Changing a nanobody against a bacterial winged helix-turn-helix protein

The surface this nanobody covered ran from the end of a helix, through a short loop and onto the strands of a bacterial winged helix-turn-helix domain-containing protein. It mixed hydrophobic side chains with charged ones and exposed backbone. All structures and binding effects described here were computed, and none was measured.

Target: MFKERREYMTELNPFKDNDPAIIQRLVFNLLNKGGKYSSADISIKLHISDPRGHIAKLRQKGVPILDEWCVSELGNRYKRYFIL

Starting nanobody: QVQLVETGGGLVQAGGSLRLSCAASGRSIRNYYMAWFRQAPGTEREFVALISPNGRALYADSVKGRFVISRDNDKNMAYLQMNSLKSEDTAIYYCGARDVRRSGSAYDPSAYQYWGQGTQVTVSS

A model of the two together, with the target as the first chain:
């Protein structure tokens, strides 16, 4: 059971040695712990200004980031991002 | 290209069980989310379940606790075990696949690149 999570993280290590993508690593680590986060949640938690750009780069590296539509109390649609 | 073929549909009494299979060919499914959607006449194709490359699953609320999605990457197969079937589960069930690198909602059929022909499941009272 818990071996599967460790193997998943090991098999999905998207970063090579000397990869300068520090912010992408922080976003990956946040999502890989579980939970669902909007772009605003990620910005606040990590103090960064463009979470969606970093998510796009992570997807290009093969990170399996899913998203879902949500509706705010004001009726605006937004996405939450998550790794299963 | 990935070709998907569903099998295992049929007629079953309410409360019964069926197991659907989805055979993939052309490419390994190791880098794909595999999913099941279903469509009843006059409705849009609706999300049923999705399974990640590493076996983690996501279910629609309407099937949670009754259906189990699984995969076998070595055999290039995905499965849907359907238990405690209800008449509302009557539909054509489609297997879908999407590359893990694609953006888009997990629940949106348009986010999926490949589809099977579908298999009919009919649940009688």

Numbering runs sequentially along each chain rather than following an antibody scheme. Each step changed the nanobody and was compared with the current lead, initially the starting design.

The first step, G104->S in CDR3, ranked about the same. The glycine backbone had hydrogen bonded to target D67, whereas serine only grazed that residue and its neighbors. The pose shifted, with binder Y33 leaving target P64 and binder N54 reaching target R5, so the gains and losses may have offset each other. The change was not kept.

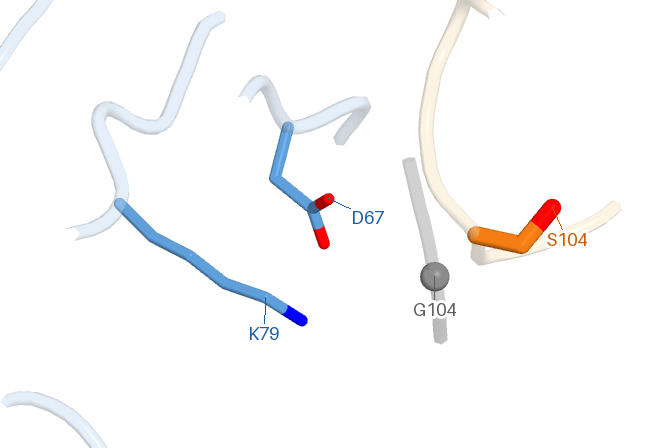
G104->S near target D67 and K79, with the old side chain gray, the new one orange and target residues blue. In every panel, a dashed line is a polar contact in that particular model; the text counts only contacts that most of the models share.

R102->D, also in CDR3, left the ranking essentially level. Both arginine and aspartate merely brushed target R59. Opposite charges might be expected to help, but this position was probably too peripheral to benefit, and arginine stayed.

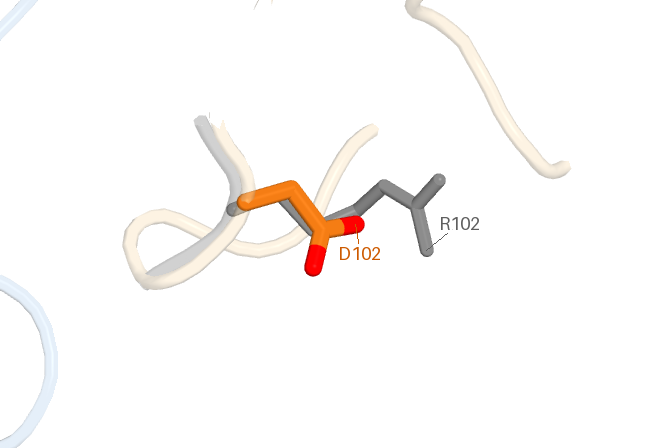
R102->D, with no target residue close enough to be drawn.

With R101->G, predicted affinity fell. The CDR3 arginine had rested against target G62 in the loop after the helix, and the glycine variant could not be placed reliably. Losing that side chain while making the backbone more flexible may have loosened CDR3, so the starting design remained the lead.

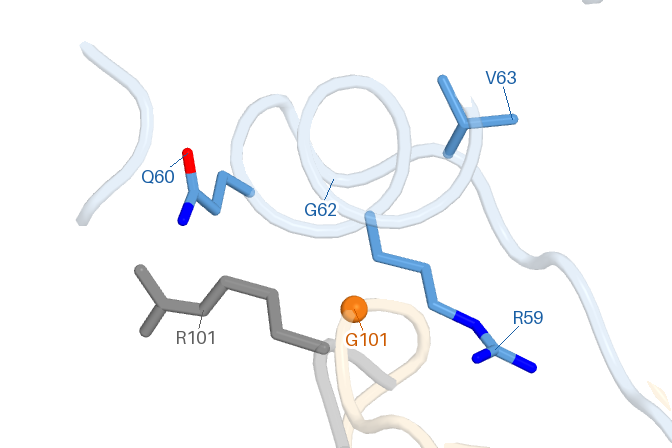
R101->G beside target R59, Q60, G62 and V63.

The CDR3 pair A106->W/Y107->R ranked higher and became the current lead. Alanine had touched target L66 and made a backbone-to-backbone hydrogen bond with target D67. Tryptophan preserved both, reached target F82 and hydrogen bonded to target E68. Binder Y107 had previously engaged E68, while its arginine replacement found no lasting partner. Nearby, binder V100 gained target G62 and binder R101 moved from G62 to target Q60, while binder L58 and S103 lost their hold on target F82 and R59, respectively. An indole suits a hydrophobic patch with an acid at its edge, although neither change was tested alone.

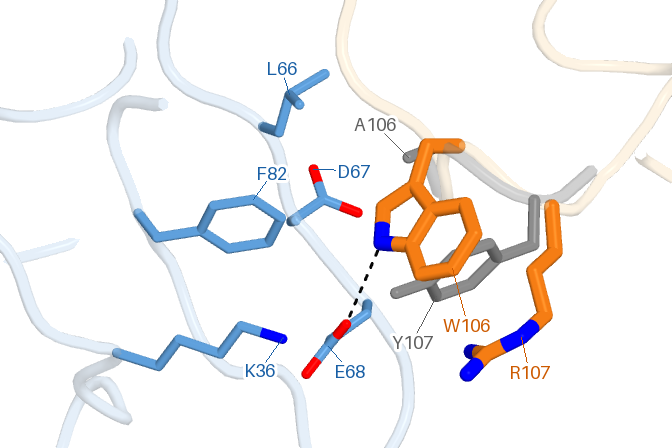
A106->W/Y107->R with target K36, L66, D67, E68 and F82.

L50->F/R101->Y was predicted to destabilize the complex severely and was dropped. L50 in CDR2 had lightly touched target L66 and L84, and binder R101 had lain against target R59 and Q60. No dependable pose emerged with the two aromatics, so either or both could have been responsible.

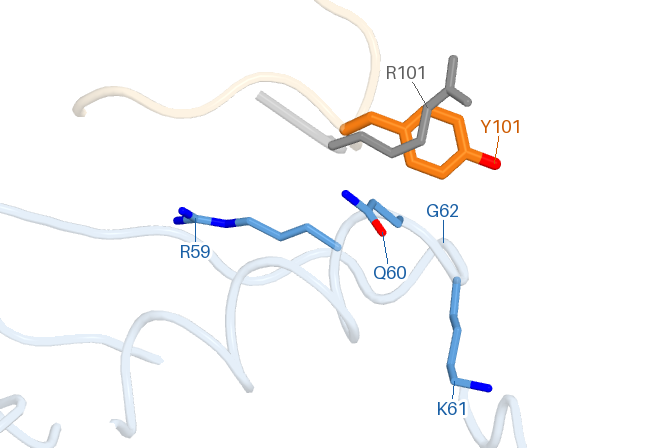
R101->Y beside target R59, Q60, K61 and G62.

L50->W on its own ranked far lower, leaving the lead unchanged. Leucine's light contact with target L66 and L84 might have suggested a gap to fill, yet the tryptophan variant had no convincing placement. There was probably too little room for a rigid ring.

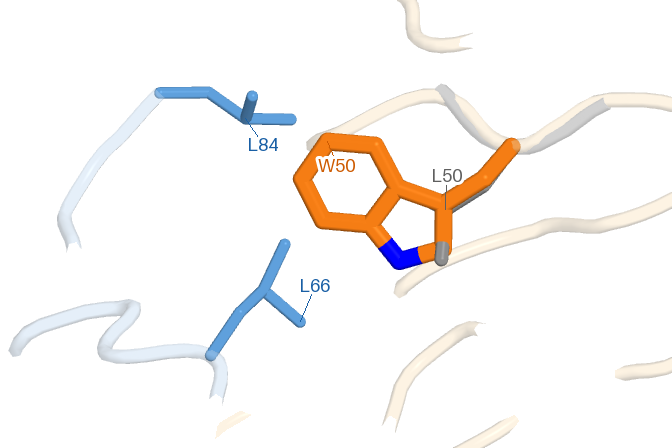
L50->W laid onto the earlier pose, near target L66 and L84.

Predicted affinity fell sharply for R56->N/L58->R/R107->Q, and it was discarded. In CDR2, R56 and L58 had both leaned on target L84, with R56 also hydrogen bonding to its backbone, while R107 in CDR3 had no consistent contact. The variant's pose was uncertain. Putting a charge in place of L58 beside a target leucine is one possible cause, but it was not isolated.

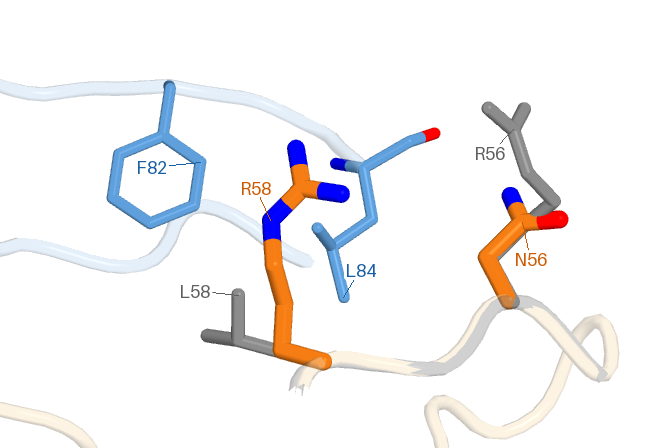
R56->N/L58->R laid onto the earlier pose, near target F82 and L84.

L50->Y/R56->I/S103->N was predicted to be very harmful and was not kept either. It placed another ring where binder L50 had skimmed target L66 and L84, removed the arginine that bonded to the L84 backbone, and enlarged a CDR3 serine lying loosely by target R59 and D67. No trustworthy pose resulted, which fits crowding at position 50 without proving it.

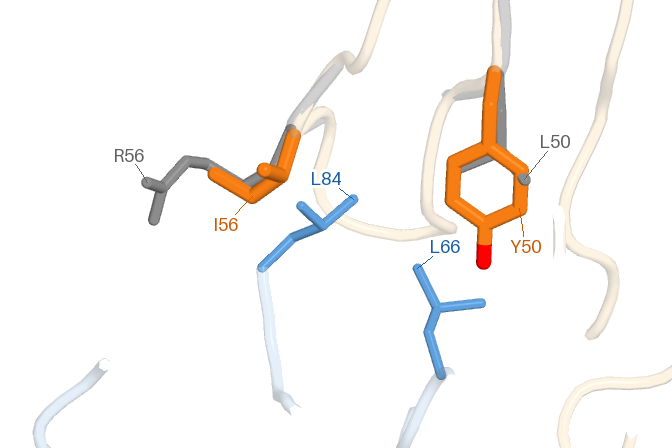
R56->I/L50->Y laid onto the earlier pose, near target L66 and L84.

The next step, Y33->V/W106->K, ranked much lower and was set aside. Y33 in CDR1 had covered target P64 and L66 and hydrogen bonded to the P64 backbone, while binder W106 had spanned target L66 to F82. Both aromatics over L66 disappeared together, and the variant could not be positioned with confidence.

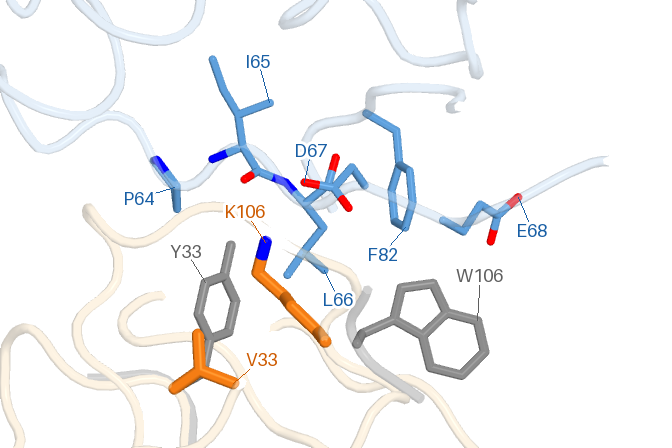
W106->K/Y33->V laid onto the earlier pose, with target P64 through E68 and F82.

D99->N in CDR3 was predicted to be harmless, with no real gain. Neither residue held a steady contact with the target, which probably explains why the charge mattered little. Binder R101 picked up a hydrogen bond to the backbone of target Q60, but the lead kept its aspartate.

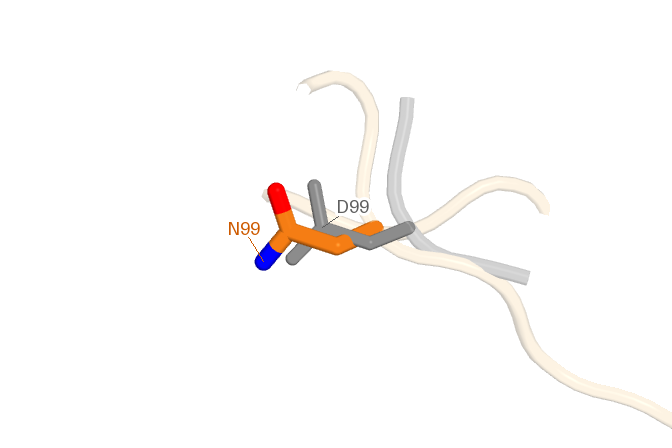
D99->N, with no target residue near enough to appear.

For W106->K alone, predicted affinity dropped steeply, so tryptophan stayed. Its contacts with target L66, F82, D67 and E68 gave way to an unresolved pose. Lysine could in principle pair with the two acids, but alanine had been workable here in the starting design, which suggests that a charge over the hydrophobic patch was part of the problem.

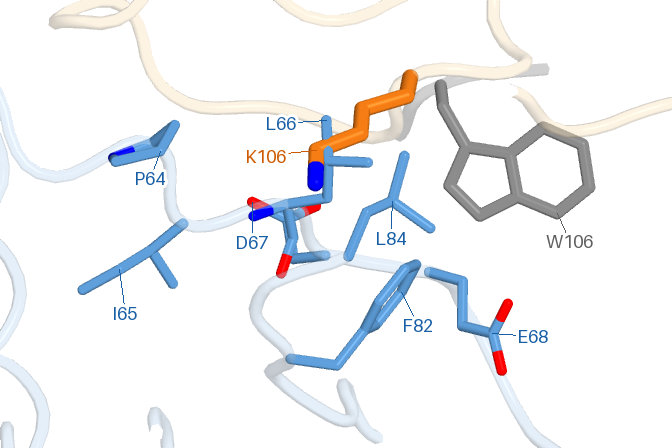
W106->K laid onto the earlier pose, with target residues including L66, D67, E68 and F82.

L58->Y/V100->T/G104->Y ranked far below the current lead and was rejected. Binder L58 had met target L84, binder V100 had sat against target G62 and P64, and the backbone of binder G104 had bonded to target D67. Added bulk at 58 or 104, or a hydroxyl in the nonpolar contact at 100, could have interfered, but without a reliable pose these could not be told apart.

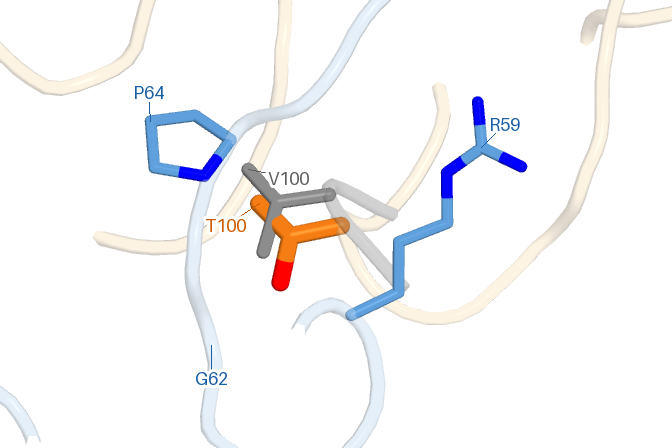
V100->T laid onto the earlier pose, near target R59, G62 and P64.

Y33->F/R56->M/G104->R was predicted to be strongly destabilizing, and the lead stood. It removed the side-chain groups through which binder Y33 and R56 had bonded to the backbone of target P64 and L84, and put a long side chain on the glycine facing target D67. The pose was again undetermined, and no single change could be blamed.

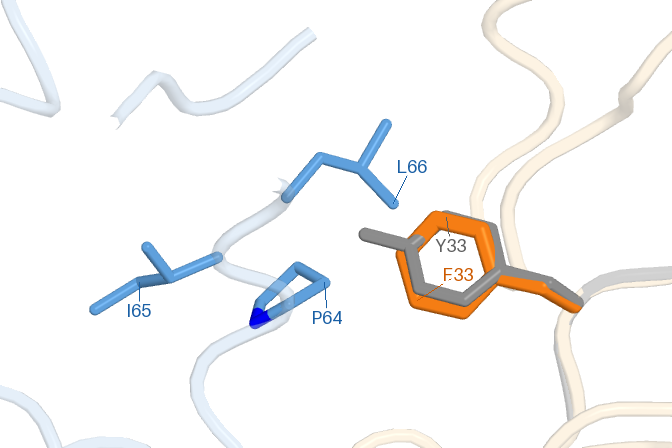
Y33->F laid onto the earlier pose, beside target P64, I65 and L66.

S105->Y in CDR3 was predicted to stabilize the complex and became the current lead. Tyrosine retained the serine's backbone hydrogen bond to target D67 and laid its ring against target E68 and W69, plausibly helping by covering more of the strand. Elsewhere, binder P53 reached target P64, and binder R98 came near the likewise positive target R59.

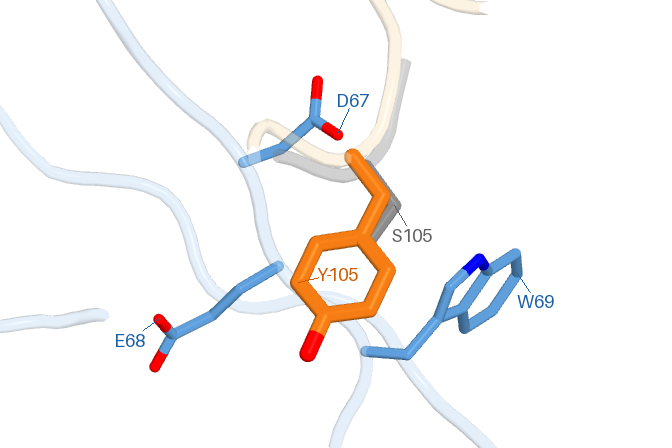
S105->Y with target D67, E68 and W69.

R56->S ranked far lower and was not carried forward. In this lead, the CDR2 arginine had rested on target Y8 and L84, despite lying near the positive target R5. The serine variant had no credible pose, suggesting that in this setting those contacts outweighed any repulsion.

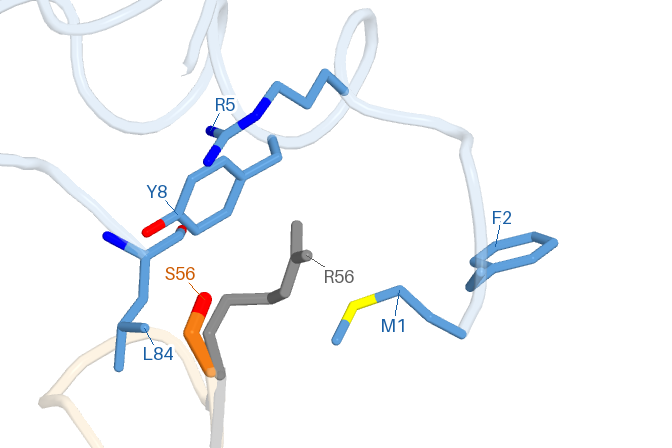
R56->S laid onto the earlier pose, with target M1, F2, R5, Y8 and L84.

With R98->L in CDR3, predicted affinity fell a long way, and the lead was unchanged. Leucine removed the like-charge pairing with target R59 but only brushed target L66. Although binder R101 gained a backbone hydrogen bond with target Q60, binder L50 lost target L66 and binder W106 lost target E68. The harm may therefore have come indirectly, through rearranged neighbors.

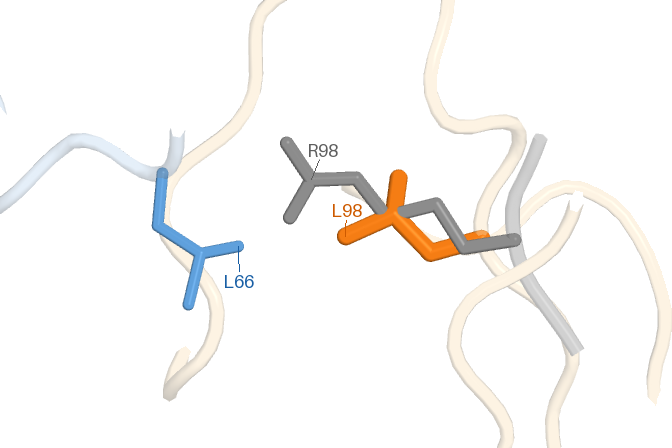
R98->L near target L66.

R56->G/R98->L/Y105->S ranked higher and took over as lead. Binder positions 56 and 98 no longer held positive charges near target R5 and R59, with glycine just grazing target L84 and leucine making no persistent contact. The restored S105 gave up the ring contacts with target E68 and W69 and hydrogen bonded to target D67 and K79. Binder G104 and W106 gained bonds to the D67 backbone, while binder P53 left target P64. Relieved repulsion and a better seated CDR3 may have contributed. However, the contacts do not fully explain why the combination was favored when R98->L and R56->S had each ranked far lower alone.

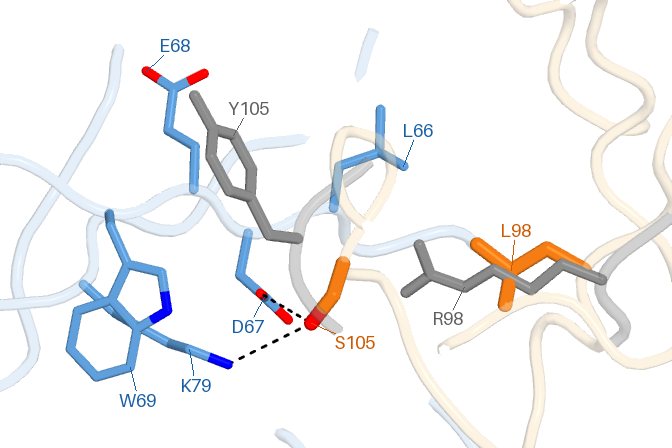
Y105->S/R98->L with target L66, D67, E68, W69 and K79.

That design was the best overall. It carried R56->G/R98->L/A106->W/Y107->R relative to the start, ranked far higher and had a confidently predicted interface.

Final nanobody: QVQLVETGGGLVQAGGSLRLSCAASGRSIRNYYMAWFRQAPGTEREFVALISPNGGALYADSVKGRFVISRDNDKNMAYLQMNSLKSEDTAIYYCGALDVRRSGSWRDPSAYQYWGQGTQVTVSS

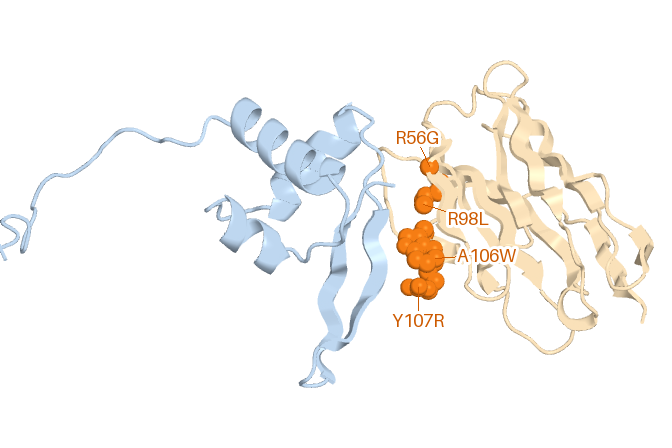
The whole final complex, with the target pale blue, the binder pale orange and side chains that differ from the start as orange spheres.

For this target, the predictions favor a binder that covers the hydrophobic surface of P64, L66, F82 and L84 while hydrogen bonding along the neighboring backbone. Tryptophan at binder position 106 suited target L66, F82 and E68, and tyrosine at 33 covered target P64 and L66 while bonding to the P64 and I65 backbone. Binder leucines at 50 and 58, valine at 100 and arginine at 101 completed the cover from target L84 back to Q60 and R59. Glycine at 104 supplied a backbone bond to target D67, and position 105 could use serine for hydrogen bonds or tyrosine for surface contact, depending on its surroundings.

The predictions argue against tryptophan, and probably other rings, at binder position 50, lysine at 106 and glycine at 101. Charge changes at 99 and 102 offered nothing. Removing the arginines at 56 and 98 was favored only together and alongside serine at 105, so those changes are best judged as a set.